A minibinder for a loop-rich surface of a Companilactobacillus N-6 DNA methylase

The binder covers a surface of the Companilactobacillus N-6 DNA methylase formed mostly by loops, where an acidic stretch lies beside aromatic side chains and part of a helix. All structures and outcomes described here are model predictions rather than experimental results.

Target sequence: MNNNYIAVIIEGGAEKSIINVLLDHHLLKFDRNEMLEEDVIRERNGRTFAREHLTFGFQNNQISILRILDSHNEKFKIPKAYQRLISSITNLYTSPEIEMLFIVSNGDFDAFKNRKADKSGKKLSAHNWCKSHYKNMNNLKSPDFVYDYWNNQPDELVRTIKLYSRKCNYPFQNTLASILK

Starting binder, a helical protein of 92 residues: MSAEVKLFIKDSKRVIKGYSKEESLLILKELLKFINAKEYDVEELSKFLQQNNFPVTWMFMAVFRAKLKGDKKKLEELKKATEKAIKEAEKL

A model of the two together, with the target as the first chain:
């Protein structure tokens, strides 16, 4: 039996698709057989996660948690009874949203960062930026679209993740680049 | 078939390959007993599972989640997979 497992917790379908492209091409520091339940876990609530995935006990410090987040404000509270099982919890940020990977891939990080607000003071979201600036981006939230887009160019996905890590304000350890091979 | 049920089936084959015939049957029959149980004791299940490896723990966890969510269709799918695995183990 493998003694340590990585629980990869994702927010939504686009994140799942990106992680699955990386797993399918063996581009992460780990493979599915090292992951808790050999898949990503879509559960943002720490109490529910522990109840549904940790109830039938493991050895102390056997579980490492990687949370893929678009916000610092998400709380993830593991009940005290389960804390002994957890060796680490690491947040990997994709702020403001995962669509930043499309923007970075197109070389538009600075243009997006410096974009002008409208009359009400509102700036375009990364999602709407992509729809207005790039062709065929009508289905940006579709997990199938996201998977197909990046699965056809896995090396570009890796380049983009690395470039984003250098352009964002997060420490390397809190970026997706930190889990790349 | 959901990814969870596919993994459950894969794990049942791992149990059969990784344990003796007698141990595999014990594990799979305890799992079937848990699937059919109206009442169960989480601490007793956890004690049983501490002596077992990753594929066994994941299989019991899948059943537990289905019970918590009241997912009777998934429970029936897991039951059929477990019964099939028992028949396969008995042929060894």
């Amino acid at each position: 039996m493998n003694n340590n497992y990585i629980a990869v917790i994702i927010e939504g379908g686009a994140e799942k698709s990106i992680i699955n492209v990386l797993l399918d091409h063996h581009l992460l520091k780990f493979d599915r057989n090292e992951m808790l339940e050999e898949d990503v876990i879509r559960e943002r609530n720490g109490r529910t996660f522990a109840r549904e995935h940790l109830t039938f006990g493991f050895q102390n410090n056997q579980i490492s948690i990687l949370r893929i987040l678009d916000s610092h404000n998400e709380k993830f509270k593991i009940p005290k009874a389960y804390q002994r099982l957890i060796s680490s919890i690491t947040n990997l940020y994709t702020s403001p949203e995962i669509e930043m990977l499309f923007i970075v891939s197109n070389g538009d990080f600075d243009a997006f960062k410096n974009r002008k607000a409208d009359k009400s003071g509102k700036k375009l979201s990364a999602h709407n930026w992509c729809k207005s600036h790039y062709k065929n981006m009508n289905n940006l939230k579709s997990p199938d679209f996201v998977y197909d887009y990046w699965n056809n160019q896995p090396d570009e996905l890796v380049r983009t993740i690395k470039l984003y890590s250098r352009k964002c304000n997060y420490p390397f350890q809190n970026t997706l680049a930190s889990i790349l091979k | 078939m959901s990814a969870e049920v596919k993994l459950f089936i894969k794990d049942s084959k791992r149990v059969i390959k990784g344990y003796s015939k007698e141990e595999s049957l014990l594990i799979l029959k305890e799992l079937l007993k848990f699937i059919n149980a109206k009442e169960y004791d989480v601490e007793e299940l956890s004690k049983f599972l501490q002596q077992n490896n990753f594929p066994v723990t994941w299989m019991f966890m899948a059943v537990f989640r289905a019970k918590l969510k009241g997912d009777k269709k998934k429970l029936e799918e897991l039951k059929k997979a477990t019964e099939k695995a028992i028949k396969e183990a008995e042929k060894l």

Each design introduces mutations into the running best, initially the starting binder, and is compared with it.

1. The first design combines p.Leu49Tyr, p.Asn53Ile and p.Arg65Trp. Leu49 touches target Phe56 and Asn53 target Met1, while Arg65, in helix 4, pairs with target Glu37 and hydrogen-bonds to target His53 and the Glu52 backbone. Of the two, the running best is predicted to bind far better. The variant has no reliable pose; losing the arginine's polar network may contribute, but no mutation is isolated.

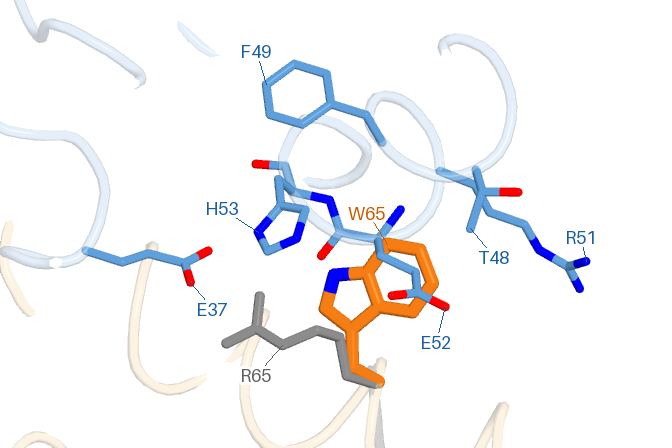
Overlay of p.Arg65Trp on the earlier pose near target Glu37, Glu52 and His53, with the old side chain gray, the new orange and target residues blue. Each close-up shows one of several predicted models, with close polar atoms joined by dashes; only those that persist from model to model count as bonds in the text.

2. Mutations p.Lys10His, p.Met61Arg and p.Phe64Gln replace a salt-bridge partner of target Glu38 and two helix 4 residues that together cover the target from Glu52 to Phe56. Predicted affinity decreases sharply, and the binder cannot be placed confidently. Polar side chains may cover this stretch poorly.

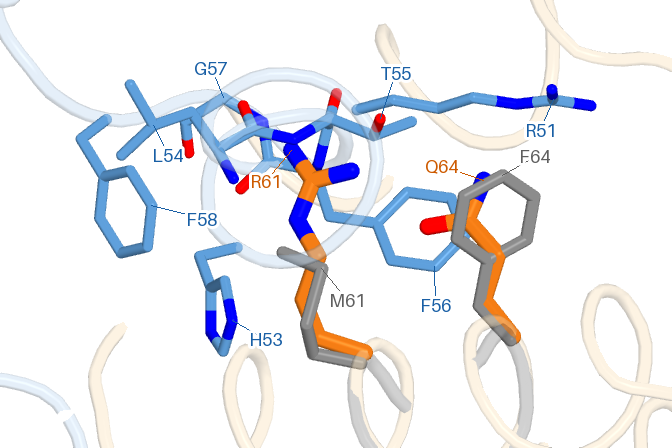
Overlay of p.Met61Arg and p.Phe64Gln on the earlier pose, near target His53, Thr55 and Phe56.

3. Alone, p.Met61Phe replaces the methionine lying along target Glu52 to Phe56. Following this mutation, modelled binding is greatly reduced. No dependable pose emerges, which suggests that hydrophobicity is insufficient: a flexible chain may fit where a rigid ring cannot.

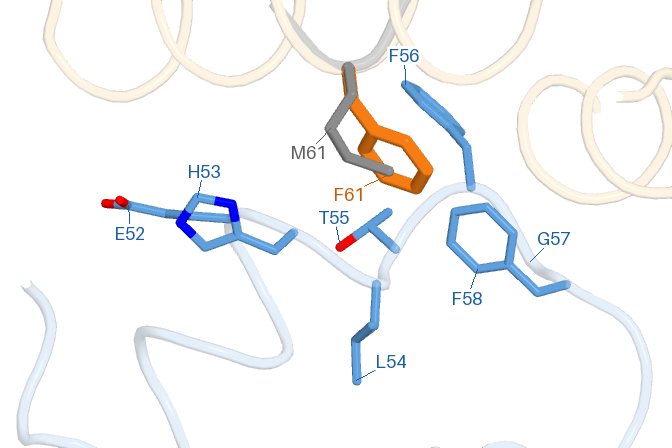
Overlay of p.Met61Phe on the earlier pose, beside target Glu52 to Phe58.

4. This design carries p.Leu7Ile, p.Phe64Arg and p.Arg65Lys. Leu7, in helix 1, rests against target Glu37 and Glu38, Phe64 covers target Thr55 and Phe56, and Arg65 pairs with target Glu37. The better predicted binder is the running best, by a wide margin. The variant's placement is uncertain, and a charge beside target Phe56 is one possible cause.

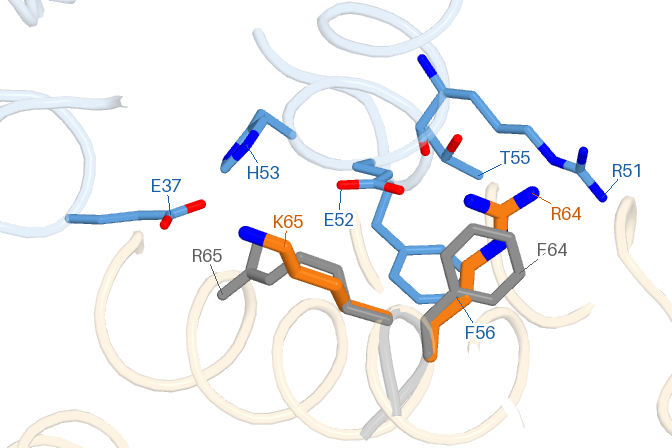
Overlay of p.Arg65Lys and p.Phe64Arg on the earlier pose, near target Glu37, Thr55 and Phe56.

5. Mutation p.Asn52Phe alters a loop residue with no stable target contact, and p.Leu68Asp a helix 4 residue touching target Arg51. Computed affinity increases, and both are carried forward. Asp68 forms a salt bridge with target Arg51 but approaches the like-charged target Glu52. Binder Phe52 makes no lasting contact, while binder Val42 now reaches target Thr55 and Phe56. Neither mutation can be credited separately here.

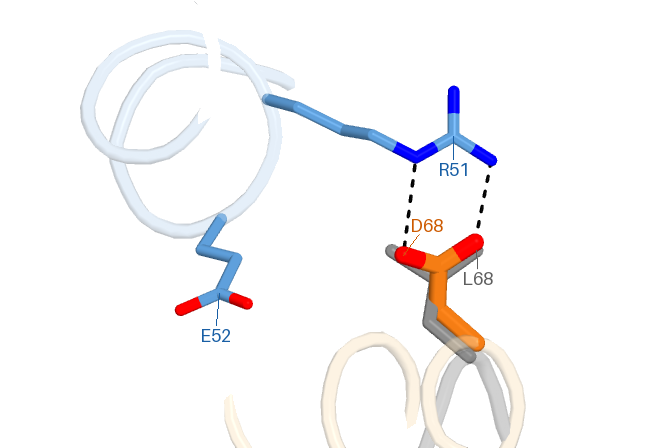
Mutation p.Leu68Asp beside target Arg51 and Glu52.

6. Next come p.Leu45Ile, p.Trp58Arg and p.Phe64Trp. Leu45, in helix 3, touches target Phe56; in helix 4, Trp58 meets target Tyr5, Leu36 and Glu37, and Phe64 meets target Arg51, Thr55 and Phe56. Predicted binding is enhanced, and this design becomes the running best. Ile45 keeps its contact, Arg58 pairs with target Glu38 and hydrogen-bonds to the target Leu36 backbone, and Trp64 adds a hydrogen bond to the target Arg51 backbone. Arginine plausibly suits the acidic loop, and tryptophan combines packing with a donor group, although their shares are unresolved.

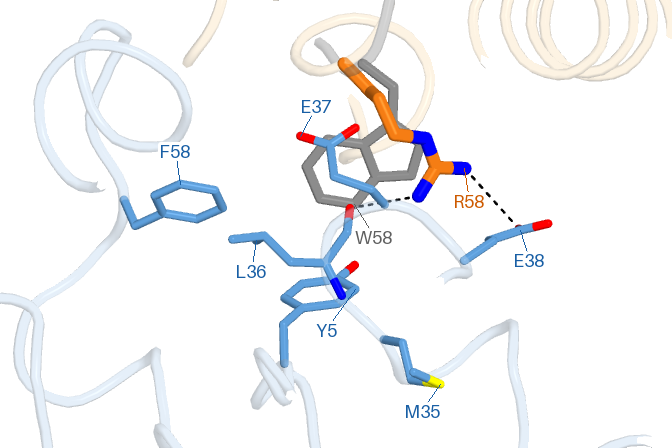
Mutation p.Trp58Arg beside target Tyr5, Leu36, Glu37 and Glu38.

7. Mutation p.Phe34Trp enlarges a helix 2 neighbour of target Phe56, while p.Arg65Lys replaces the partner of target Glu37, Glu52 and His53. Neither design is predicted to bind clearly better, so the running best stays. Trp34 still meets target Phe56, and Lys65 keeps the salt bridge but loses the backbone hydrogen bond. Positive charge may suffice here, pointing to the other mutations in design 4.

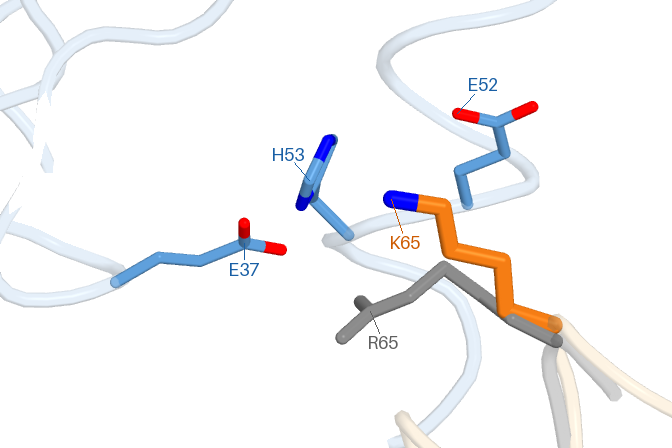
Mutation p.Arg65Lys beside target Glu37, Glu52 and His53.

8. Mutations p.Arg58Ser, p.Met61Asn and p.Lys69Asn replace, respectively, a partner of target Glu38, the methionine spanning target Glu52 to Phe56, and a partner of target Glu52. Expected affinity falls steeply. Both salt bridges vanish, and Asn61 packs less widely, though it hydrogen-bonds to the target backbone at His53 and Phe56. The new bonds apparently cannot repay these losses.

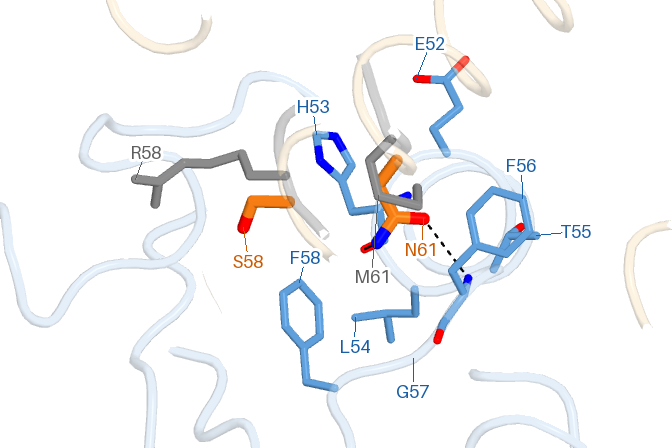
Mutations p.Met61Asn and p.Arg58Ser with target Glu52 to Phe58.

9. This design pairs p.Met61Phe with p.Arg65Gln, replacing two residues that touch target Glu52 and His53. Following these mutations, computed binding is much reduced. There is no trustworthy pose. Phenylalanine alone is damaging in design 3, so the glutamine's effect cannot be judged.

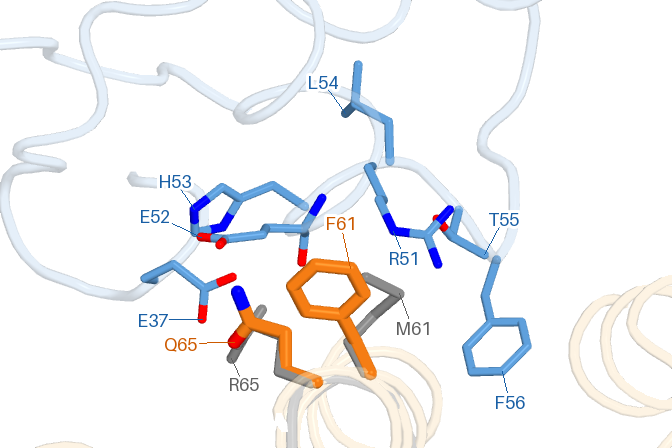
Overlay of p.Met61Phe and p.Arg65Gln on the earlier pose, near target Glu37, His53 and Phe56.

10. Mutation p.Asp68Leu restores the starting leucine in place of the salt-bridge partner of target Arg51. Of the two, the variant is the better predicted binder and becomes the running best. Leu68 lies against target Arg51, which binder Trp64 no longer packs against, and binder Thr57 and the Leu49 backbone gain hydrogen bonds to target Gln59. Nonpolar contact with the arginine may be worth more than ion pairing, which hints that the gain in design 5 comes from p.Asn52Phe, by a route its contacts do not explain.

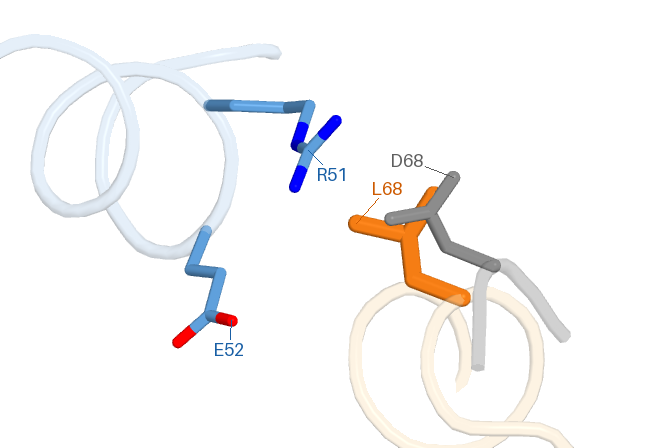
Mutation p.Asp68Leu beside target Arg51 and Glu52.

11. In helix 1, p.Arg14Val replaces a salt-bridge partner of target Glu38. Relative to the running best, modelled affinity decreases greatly. Val14 makes no persistent contact, and binder Leu7 and Lys10 also lose hold of the acidic loop. The arginine probably anchors this part of the helix.

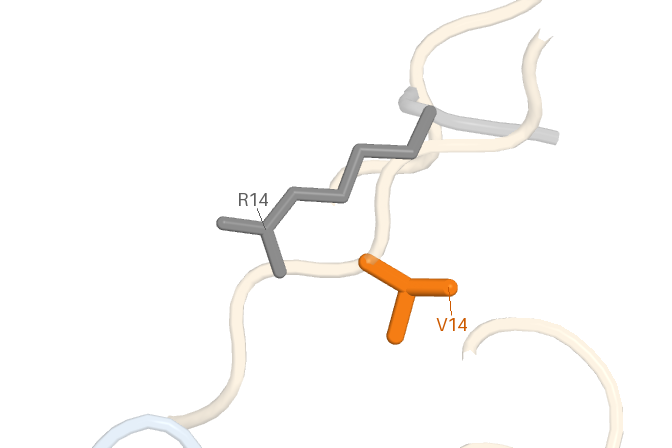
Mutation p.Arg14Val, with the old binder laid onto the new pose and no target residue near enough to draw.

12. Mutation p.Phe60Tyr adds a hydroxyl to a helix 4 ring touching target Phe56. Predicted binding is essentially unaltered, and the mutation is not kept. Tyr60 preserves the contact and binder Thr57 joins it, so the hydroxyl seems tolerated without benefit.

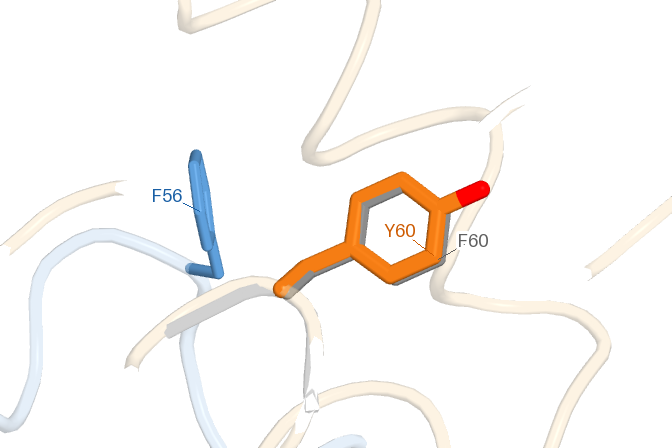
Mutation p.Phe60Tyr beside target Phe56.

13. On its own, p.Phe34Trp enlarges the helix 2 ring against target Phe56. Neither variant nor running best is computed to be clearly better, and the latter stays. Trp34 has no consistent target contact here, suggesting that this position contributes little directly.

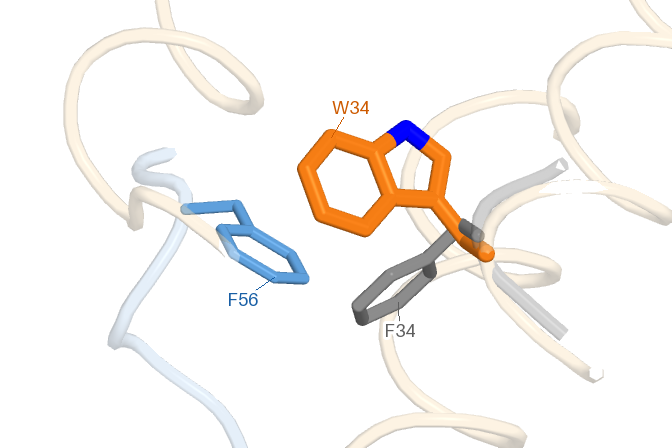
Mutation p.Phe34Trp beside target Phe56.

14. This design combines p.Leu7Lys, p.Phe54Tyr and p.Arg65Tyr. Leu7 touches target Glu37 and Glu38, Phe54 sits among target Tyr5, Leu36 and Phe58, and Arg65 pairs with target Glu37. Predicted affinity drops far below that of the running best. No pose is well supported; losing the charge at binder position 65 may matter, but the other mutations could too.

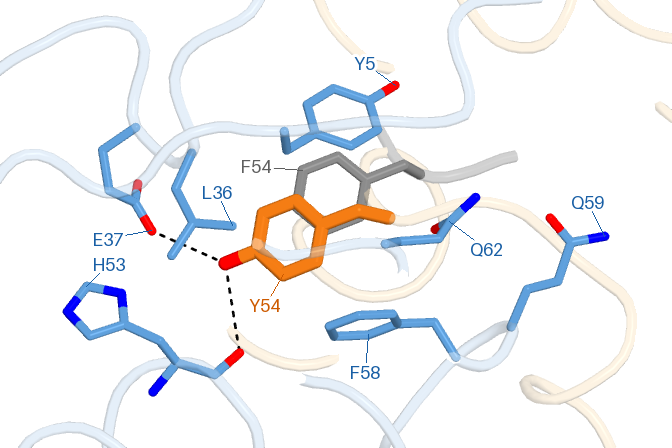
Mutation p.Phe54Tyr among target Tyr5, Leu36 and Phe58.

15. Mutations p.Val42Leu, p.Arg58Met and p.Met61Tyr change two neighbours of target Phe56 and, at binder position 58, a partner of target Leu36, Glu37 and Glu38. Following them, expected binding is severely reduced. The complex cannot be modelled with confidence. A ring at binder position 61 is again a likely obstacle, perhaps compounded by the lost salt bridge.

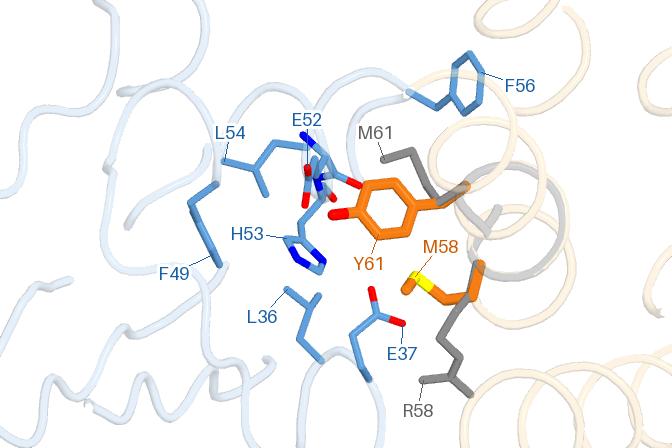
Overlay of p.Met61Tyr and p.Arg58Met on the earlier pose, near target Leu36, Glu37, His53 and Phe56.

The overall best is design 10, predicted to bind far better than the starting binder. It carries p.Leu45Ile, p.Asn52Phe, p.Trp58Arg and p.Phe64Trp.

Final sequence: MSAEVKLFIKDSKRVIKGYSKEESLLILKELLKFINAKEYDVEEISKFLQQFNFPVTRMFMAVWRAKLKGDKKKLEELKKATEKAIKEAEKL

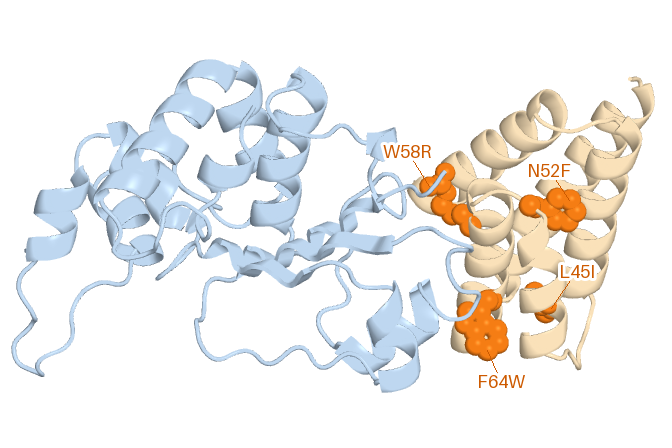
The final complex, with the target pale blue, the binder pale orange and side chains that differ from the start as orange spheres.

The predictions favor a binder that meets the target's acidic residues with positive charge: Lys10, Arg14 and Arg58 at target Glu38, Arg65 (or perhaps lysine) at target Glu37, and Lys69 at target Glu52. The evidence is most direct for Arg14. They also favor a hydrophobic enclosure for target Phe56, built from binder Phe34, Val42, Ile45, Leu49, Phe60, Met61 and Trp64, and flanked by binder Phe54 on target Tyr5 and binder Leu68 on target Arg51. Binder positions 34 and 60 tolerate another aromatic residue, whereas position 61 does best with flexible methionine. The changes to avoid in the binder are a ring at 61, valine at 14 and aspartate at 68. Combined mutations also argue, less firmly, against strongly polar residues at 61 or 64 and uncharged ones at 58 or 65.